The target is a LysR family transcriptional regulator from Gammaproteobacteria, possibly a single domain of it.

Target sequence: MKAKWLMDNELVYFASTRYLANHPQITEAKDLEQHRCLTYTLSKPSNLWRFNDGKEEIKIKVHERIRSDNPEMLVKMAKLGQGVAAMPRWMVEEELKSNELKIVLHQYQSFKLPMYLIYKDVEYQPQSIRSFIDFLSDYFCQQ

Starting antibody Fv, numbered sequentially along each chain: VH: EVQLQQSGAELVKPGASVKLSCTASGFTITRYDMHWVKQRPEQGLEWIGRIDTYDNDTKYDPKFQGKATITADTSSNTAYLQLSSLTSEDTAVYYCARSSSMRYWGQGTTLTVSS VL: DIVLTQSQKFMSTSVGDRVSVTCKASQNIGKKLAWYQQKPGQSPKALIYSATSRYSGVPDRFTGSGSGTDFTLTISNVQSEDLAEYFCQQYYSELLTFGGGTKLEIK

Predicted starting complex, target first:
Amino acid sequence: MKAKWLMDNELVYFASTRYLANHPQITEAKDLEQHRCLTYTLSKPSNLWRFNDGKEEIKIKVHERIRSDNPEMLVKMAKLGQGVAAMPRWMVEEELKSNELKIVLHQYQSFKLPMYLIYKDVEYQPQSIRSFIDFLSDYFCQQ
Amino acid sequence: EVQLQQSGAELVKPGASVKLSCTASGFTITRYDMHWVKQRPEQGLEWIGRIDTYDNDTKYDPKFQGKATITADTSSNTAYLQLSSLTSEDTAVYYCARSSSMRYWGQGTTLTVSS
Amino acid sequence: DIVLTQSQKFMSTSVGDRVSVTCKASQNIGKKLAWYQQKPGQSPKALIYSATSRYSGVPDRFTGSGSGTDFTLTISNVQSEDLAEYFCQQYYSELLTFGGGTKLEIK
Repeated sequence: MKAKWLMDNELVYFASTRYLANHPQITEAKDLEQHRCLTYTLSKPSNLWRFNDGKEEIKIKVHERIRSDNPEMLVKMAKLGQGVAAMPRWMVEEELKSNELKIVLHQYQSFKLPMYLIYKDVEYQPQSIRSFIDFLSDYFCQQ
Repeated sequence: EVQLQQSGAELVKPGASVKLSCTASGFTITRYDMHWVKQRPEQGLEWIGRIDTYDNDTKYDPKFQGKATITADTSSNTAYLQLSSLTSEDTAVYYCARSSSMRYWGQGTTLTVSS
Repeated sequence: DIVLTQSQKFMSTSVGDRVSVTCKASQNIGKKLAWYQQKPGQSPKALIYSATSRYSGVPDRFTGSGSGTDFTLTISNVQSEDLAEYFCQQYYSELLTFGGGTKLEIK
């Protein structure tokens, strides 16, 4: 197996506008202890969210309202007003533009999420597979 | 108000062990890594190691591996530094500090290792 | 290990002067550098984080600059209470290291 770096992606924290209107204001990381959080079970531990304010890293043990290994389910639950979630920005770009979801705690430094293309390392690659790999690599390097 | 209160001065004999404490107030210790630093007279500051107080994961400078053991007790909001097989080289002031950028420091504990 | 070198161990100055304390890293550490002041008989006090940012309550005569490998703490309009030892520290690596310190004397 071979891995090729494509890009770094930004993790954002968010909730629906409806959720935020009906719950205490979120102005600093520790406020999340009073909120419903939608956690990603493949992040270990799933209930520990880390924030860096440029000075220090703070660790917040969040209350897991919903736990899932399915990012699309977590986004759907956030859109339904079920709580605060954390996902790569690209997964919620349209909802941020429409104000259906609103970023919270953006004053903290974001963790980068590298994206890799994973493929077999074989002596002979079919030409169509090689062309696809080259296209993706060129596309993301030029961004 | 954030404070780190360290235990009092220690006078111990070579070969013994000692356990120094650092009690936090104004914050919950599980939210931050806790660090220990050694300072000998006319010598600078030496990082000993740190503990991730959420899961008790530790990291040490290789010079202190086997010499120092860092622990924490979340119920008392306290971090500890244990030093074993003491020698005169361990005579120093020991500080605890919060986070890698060490924004807050304890007042220091003087350890004297003397026959 | 990332070595931090403070080439001047001692510096002497007068009230009102401008002094610069230097710190050189053995590799690029970006801006993951802090500065501390330690007055005689006291614990270190944090002055600067992220190479250039002052903590609240630190007088604006203290200025951090630099990135990469070369860093400077500048004290303008030196005051008598600035008599202290100044240390740099990197937190780029999980193995934290300090500079050797620079003692500032006021004539």

All structures and binding effects described here are computed rather than measured.

Could swapping heavy serine 101 to arginine weaken the interaction with the target? In the starting design, which serves as the first template, this CDR-H3 serine hydrogen-bonds to the backbone of target Lys55.

Prediction: Yes, it likely weakens it, and the template stays. No reliable bound structure emerges. A long, positive side chain may be a poor neighbour for a lysine.

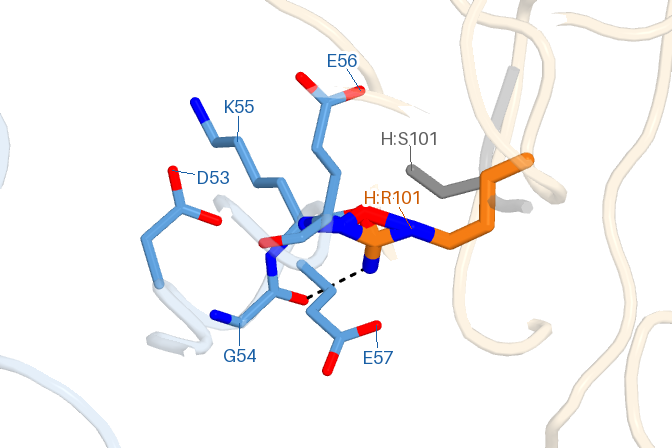
Heavy serine 101 to arginine beside target Asp53 through Glu57, with the old side chain gray, the new one orange and the target blue. Throughout, dashed lines are the polar contacts of just the one model drawn; the description keeps to bonds found in a majority of the models.

Gain, loss or no change from heavy serine 99 to histidine? This CDR-H3 serine rests against target Glu56 and hydrogen-bonds to it.

Prediction: Loss, so the swap is dropped. The antibody cannot be placed with confidence, perhaps because a ring is too bulky where the small hydroxyl meets the glutamate.

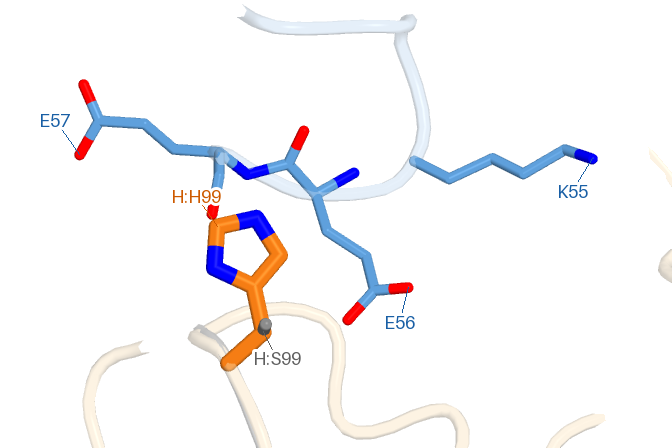
Heavy serine 99 to histidine, overlaid on the template near target Lys55, Glu56 and Glu57.

What's the verdict on heavy aspartate 33 to asparagine? The CDR-H1 aspartate forms a salt bridge with target Lys59 but lies near the like charge of target Glu57.

Prediction: Neutral. Expected binding is about the same, and the template stays. Heavy Asn33 hydrogen-bonds to target Lys59, heavy Arg31 gains contact with target Ile60, and heavy Asp52 loses its salt bridge to target Arg50. Relieved repulsion may offset lost attraction.

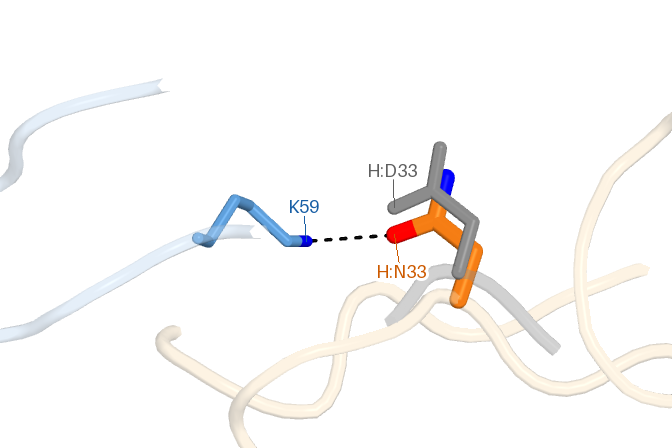
Heavy aspartate 33 to asparagine beside target Lys59.

Assume heavy tyrosine 54 to histidine, heavy arginine 103 to proline and light serine 56 to isoleucine are introduced. Is binding predicted to drop? Heavy Tyr54, in CDR-H2, hydrogen-bonds to target Asn47 and touches target Leu48 and Lys61. Heavy Arg103, in CDR-H3, sits near target Lys55, while light Ser56 makes no lasting contact.

Prediction: No, it is predicted to rise, and all three swaps enter the template. Heavy His54 retains only the contact with target Leu48, heavy Pro103 lies against target Glu56, and light Ile56 remains unengaged. Removing a positive charge beside the lysine plausibly helps, though the trial isolates no single swap.

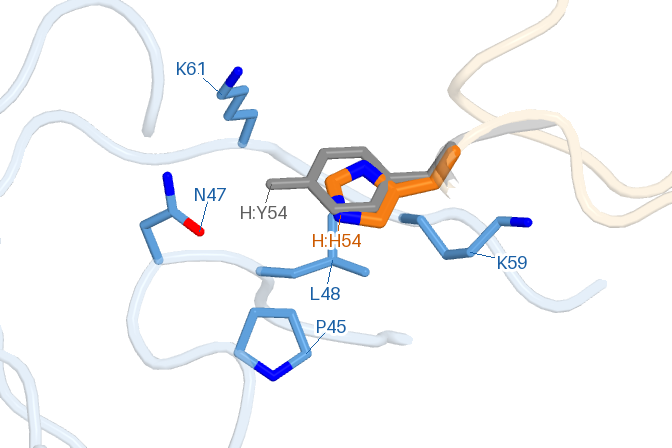
Heavy tyrosine 54 to histidine near target Asn47, Leu48 and Lys61.

Could light tyrosine 49 to tryptophan weaken the interaction? This framework tyrosine lies against target Gly54 and Lys55.

Prediction: Unlikely; it should stay similar, so the template keeps tyrosine. Light Trp49 touches target Lys55 but no longer Gly54, and the larger ring appears to add nothing.

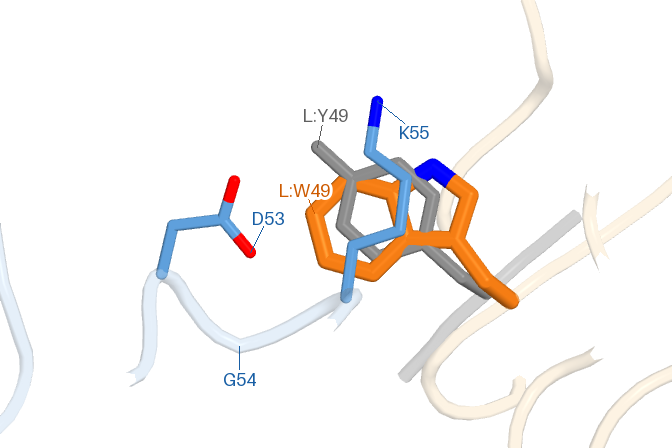
Light tyrosine 49 to tryptophan near target Asp53, Gly54 and Lys55.

Gain, loss or no change from light tyrosine 55 to aspartate? This CDR-L2 tyrosine leans on target Lys55.

Prediction: Gain, and the swap joins the template. Light Asp55 forms a salt bridge with target Lys55, which heavy Pro103 now touches too. An opposite charge probably suits the lysine better than an aromatic ring does here.

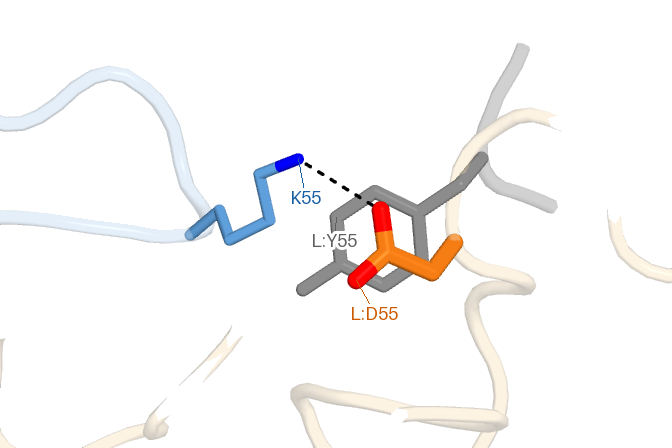
Light tyrosine 55 to aspartate beside target Lys55.

What's the verdict on heavy tyrosine 32 to phenylalanine, heavy aspartate 52 to tyrosine and heavy serine 101 to aspartate? Heavy Tyr32 contacts target Glu56 and Ile58, heavy Asp52 touches and salt-bridges target Lys59, and heavy Ser101 bonds to the backbone of target Lys55.

Prediction: Unfavourable, with far weaker binding expected, so none is kept. The complex is too uncertain to show new contacts. Losing the charge partner of target Lys59 is one plausible cause, but the other swaps may contribute.

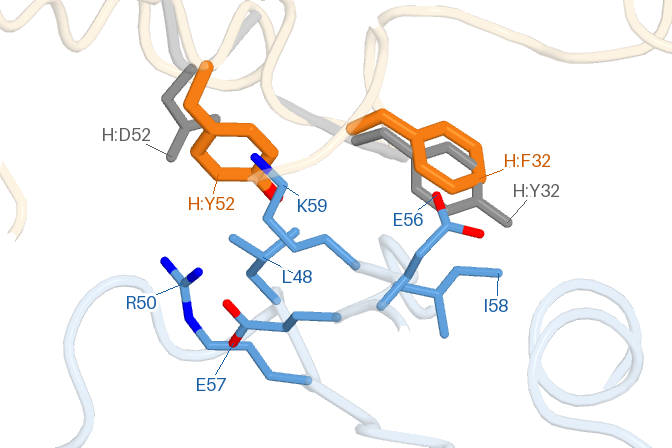
Heavy tyrosine 32 to phenylalanine and aspartate 52 to tyrosine, overlaid on the template near target Glu56, Ile58 and Lys59.

Assume a trial combines heavy arginine 98 to leucine, heavy tyrosine 104 to histidine and light aspartate 55 to asparagine. Is binding predicted to drop? In CDR-H3, heavy Arg98 salt-bridges target Glu56, which heavy Tyr104 only grazes. Light Asp55 pairs with target Lys55.

Prediction: Yes, it is predicted to drop sharply, and the template stands. No dependable binding arrangement is found. Removing the binder's charges from both salt bridges is a likely reason.

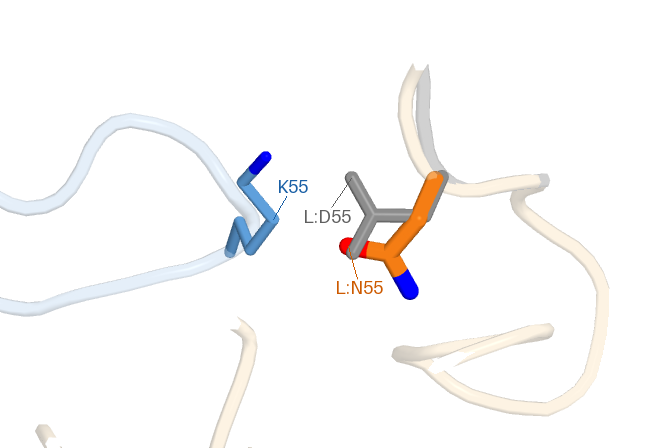
Light aspartate 55 to asparagine, overlaid on the template beside target Lys55.

Could heavy threonine 28 to serine, heavy aspartate 33 to asparagine and heavy serine 101 to threonine weaken the interaction? Heavy Thr28 has no stable target contact, heavy Asp33 salt-bridges target Lys59, and heavy Ser101 bonds to the backbone of target Lys55.

Prediction: Unlikely; they should strengthen it, and all three are carried forward. Heavy Ser28 stays unengaged, heavy Asn33 hydrogen-bonds to target Lys59, and heavy Thr101 keeps the backbone bond while also pressing against target Lys55. Heavy His54 reaches target Lys61, and heavy Arg31 leaves target Ile58 and nears the like charge of target Lys30. Threonine's extra methyl may improve the fit, but it is not tested alone.

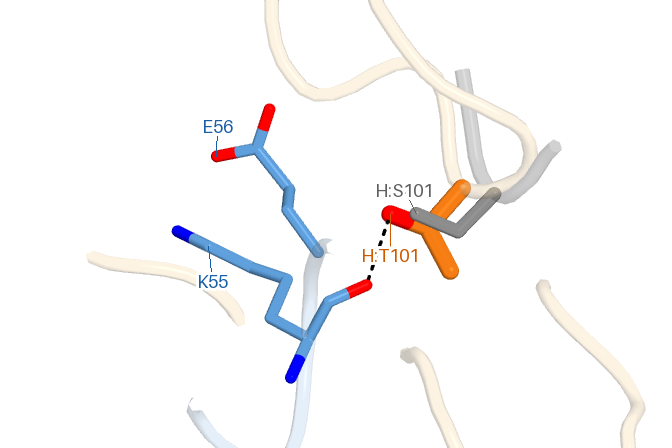
Heavy serine 101 to threonine near target Lys55 and Glu56.

Gain, loss or no change from heavy serine 99 to lysine, light serine 50 to arginine and light aspartate 55 to glutamate? Heavy Ser99 hydrogen-bonds to target Glu56, light Ser50 has no consistent contact in this template, and light Asp55 pairs with target Lys55.

Prediction: A large loss, leaving the template as it is. The new contacts cannot be resolved. Every swap lengthens a side chain, so crowding is possible, as with histidine at heavy position 99.

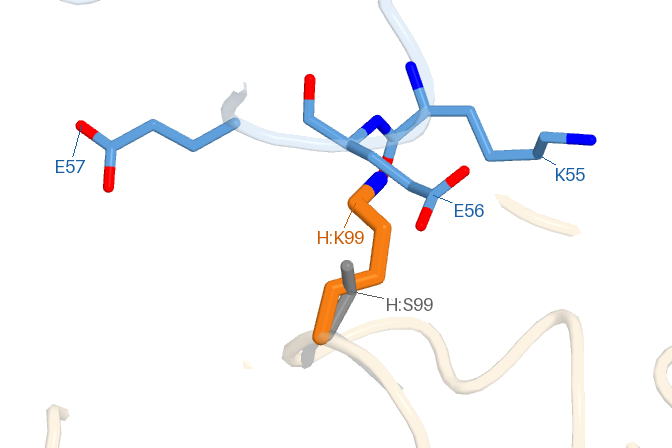
Heavy serine 99 to lysine, overlaid on the template near target Lys55, Glu56 and Glu57.

What's the verdict on heavy asparagine 33 to aspartate, heavy proline 103 to lysine and light tyrosine 49 to alanine? Heavy Asn33 bonds to target Lys59, heavy Pro103 touches target Lys55 and Glu56, and light Tyr49 covers target Gly54 and Lys55.

Prediction: Unfavourable, with much weaker modelled binding, and all are discarded. Heavy Asp33 regains its salt bridge, heavy Lys103 touches only target Glu56, and light Ala49 only target Lys55. Light Arg54 gains a backbone hydrogen bond with that lysine, but light Asp55 loses its bridge to it, and heavy Asp52 no longer nestles against target Lys59. Added positive charge and a missing ring may together unsettle the site around target Lys55.

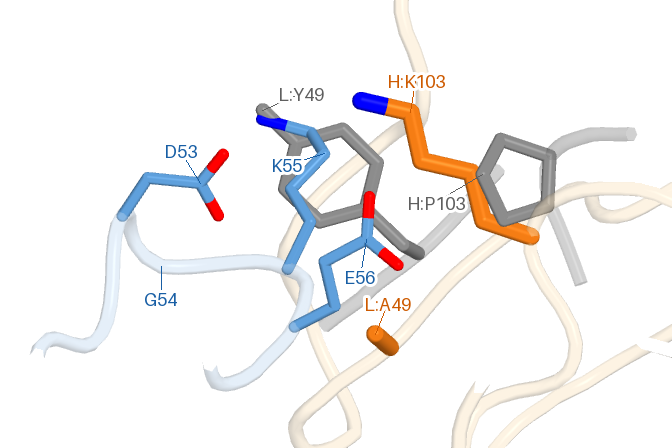
Heavy proline 103 to lysine and light tyrosine 49 to alanine near target Gly54, Lys55 and Glu56.

Assume heavy proline 103 to leucine is introduced alone. Is binding predicted to drop? The proline sits against target Lys55 and Glu56.

Prediction: Yes, it is predicted to drop steeply, so proline stays. There is no trustworthy structure to inspect. Since leucine is also uncharged, proline's compact shape or its restraint on the loop probably matters.

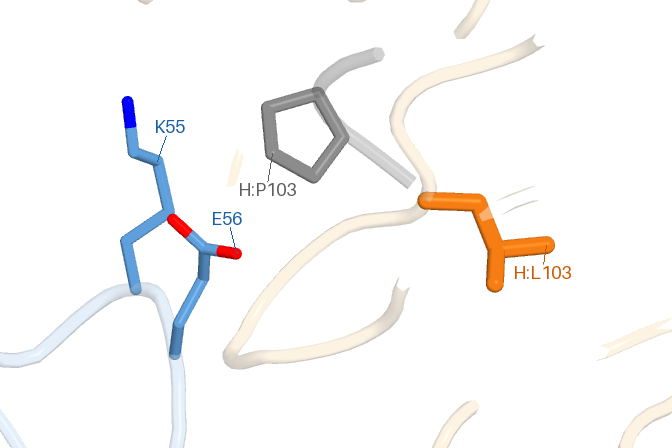
Heavy proline 103 to leucine, overlaid on the template near target Lys55 and Glu56.

Could light aspartate 55 to glycine weaken the interaction? The aspartate holds a salt bridge with target Lys55.

Prediction: Yes, it likely weakens it, and the template keeps aspartate. Light Gly55 makes no sustained contact, and heavy Thr101 loses its packing against target Lys55. This suggests that the bridge both attracts the lysine and helps position it.

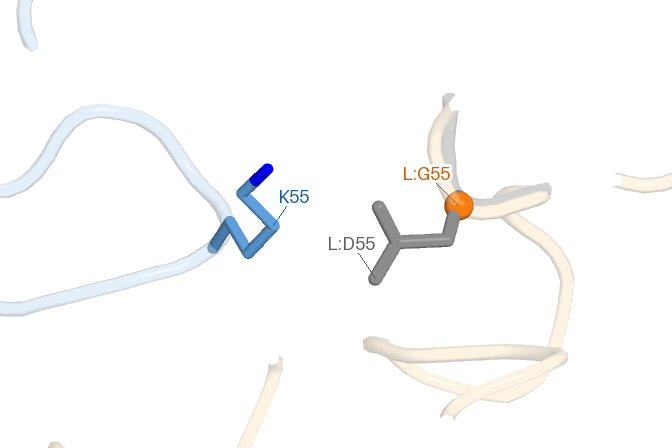
Light aspartate 55 to glycine beside target Lys55.

Gain, loss or no change from heavy histidine 54 to arginine? The histidine rests on target Leu48 and Lys61.

Prediction: Loss, so histidine remains. Heavy Arg54 touches the same residues, so the contacts do not explain the result. Its positive charge may be unwelcome near target Lys61.

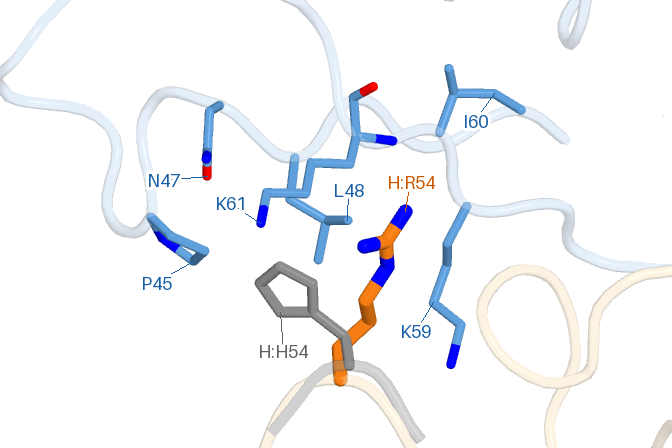
Heavy histidine 54 to arginine near target Leu48, Lys59 and Lys61.

What's the verdict on heavy threonine 30 to tyrosine, heavy arginine 98 to histidine and heavy threonine 101 to alanine? Heavy Thr30 just brushes target Lys59, heavy Arg98 salt-bridges target Glu56, and heavy Thr101 touches target Lys55 and bonds to its backbone.

Prediction: Unfavourable, with far weaker computed binding, and the template is unchanged. The antibody's placement is uncertain. Losing arginine's reach and charge or threonine's hydroxyl could be responsible, as could the added tyrosine.

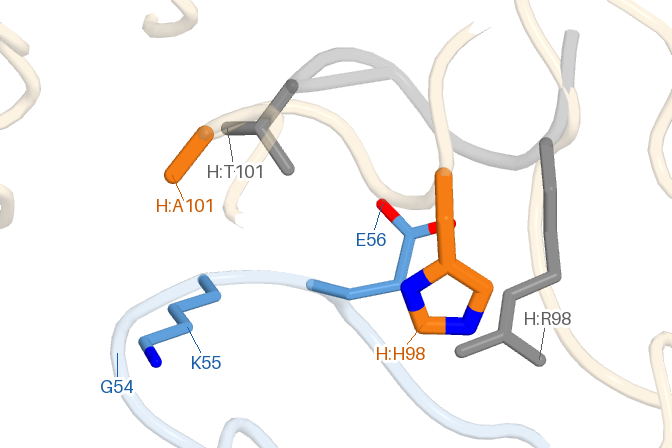
Heavy threonine 101 to alanine and arginine 98 to histidine, overlaid on the template near target Gly54, Lys55 and Glu56.

Assume heavy threonine 101 to glutamine is introduced. Is binding predicted to drop? The threonine fits against target Lys55 and hydrogen-bonds to its backbone.

Prediction: Yes, it is predicted to drop, and threonine is retained. Heavy Gln101 preserves both interactions, although heavy Asp52 loses its packing against target Lys59. The local contacts offer no explanation, but a longer, more flexible side chain may fit less snugly.

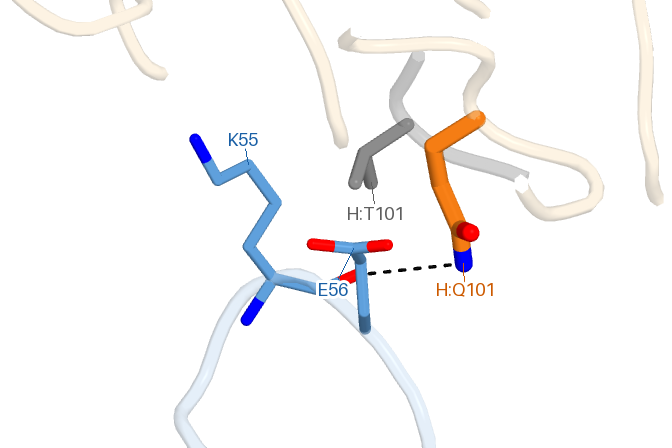
Heavy threonine 101 to glutamine near target Lys55 and Glu56.

Which design is best overall? It is the template from the ninth trial: VH: EVQLQQSGAELVKPGASVKLSCTASGFSITRYNMHWVKQRPEQGLEWIGRIDTHDNDTKYDPKFQGKATITADTSSNTAYLQLSSLTSEDTAVYYCARSSTMPYWGQGTTLTVSS VL: DIVLTQSQKFMSTSVGDRVSVTCKASQNIGKKLAWYQQKPGQSPKALIYSATSRDIGVPDRFTGSGSGTDFTLTISNVQSEDLAEYFCQQYYSELLTFGGGTKLEIK

It differs from the start by heavy Ser28, Asn33, His54, Thr101 and Pro103, and light Asp55 and Ile56. It is predicted to bind far better than the starting design, with moderate confidence in the modelled interface.

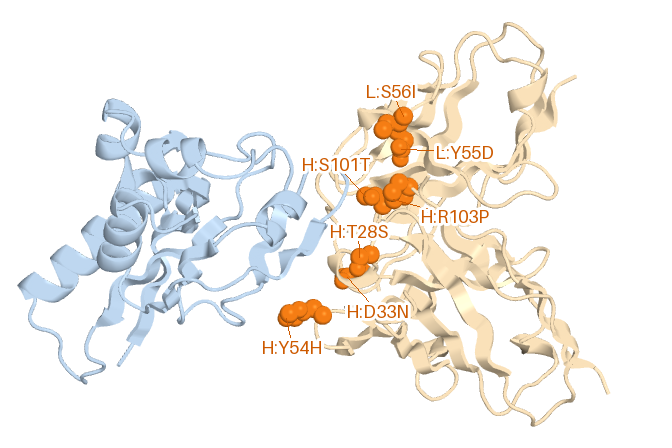
The whole final complex, with the target pale blue, the binder pale orange and the side chains that differ from the start as orange spheres.

What does this target want from a binder?

The predictions favour complementary charges along the target's stretch from Lys55 to Lys59: light Asp55 for target Lys55, heavy Arg98 for target Glu56, and heavy Asp52 for target Lys59. Only the first pairing is supported by single swaps. Around these, they favour compact CDR-H3 residues, with small hydroxyl side chains at heavy positions 99 and 101 and proline at 103.

Rings supply packing in the modelled complex, through heavy Tyr32, heavy His54 and light Tyr49, where tryptophan does about as well. Heavy Arg31 adds a salt bridge to target Glu33 and a backbone bond to target Lys59, a lysine that either aspartate or asparagine can engage from heavy position 33.

The predictions argue against adding positive charge near target Lys55 or Lys61, placing long or bulky side chains at heavy positions 99, 101 and 103, and giving up the aspartate at light position 55.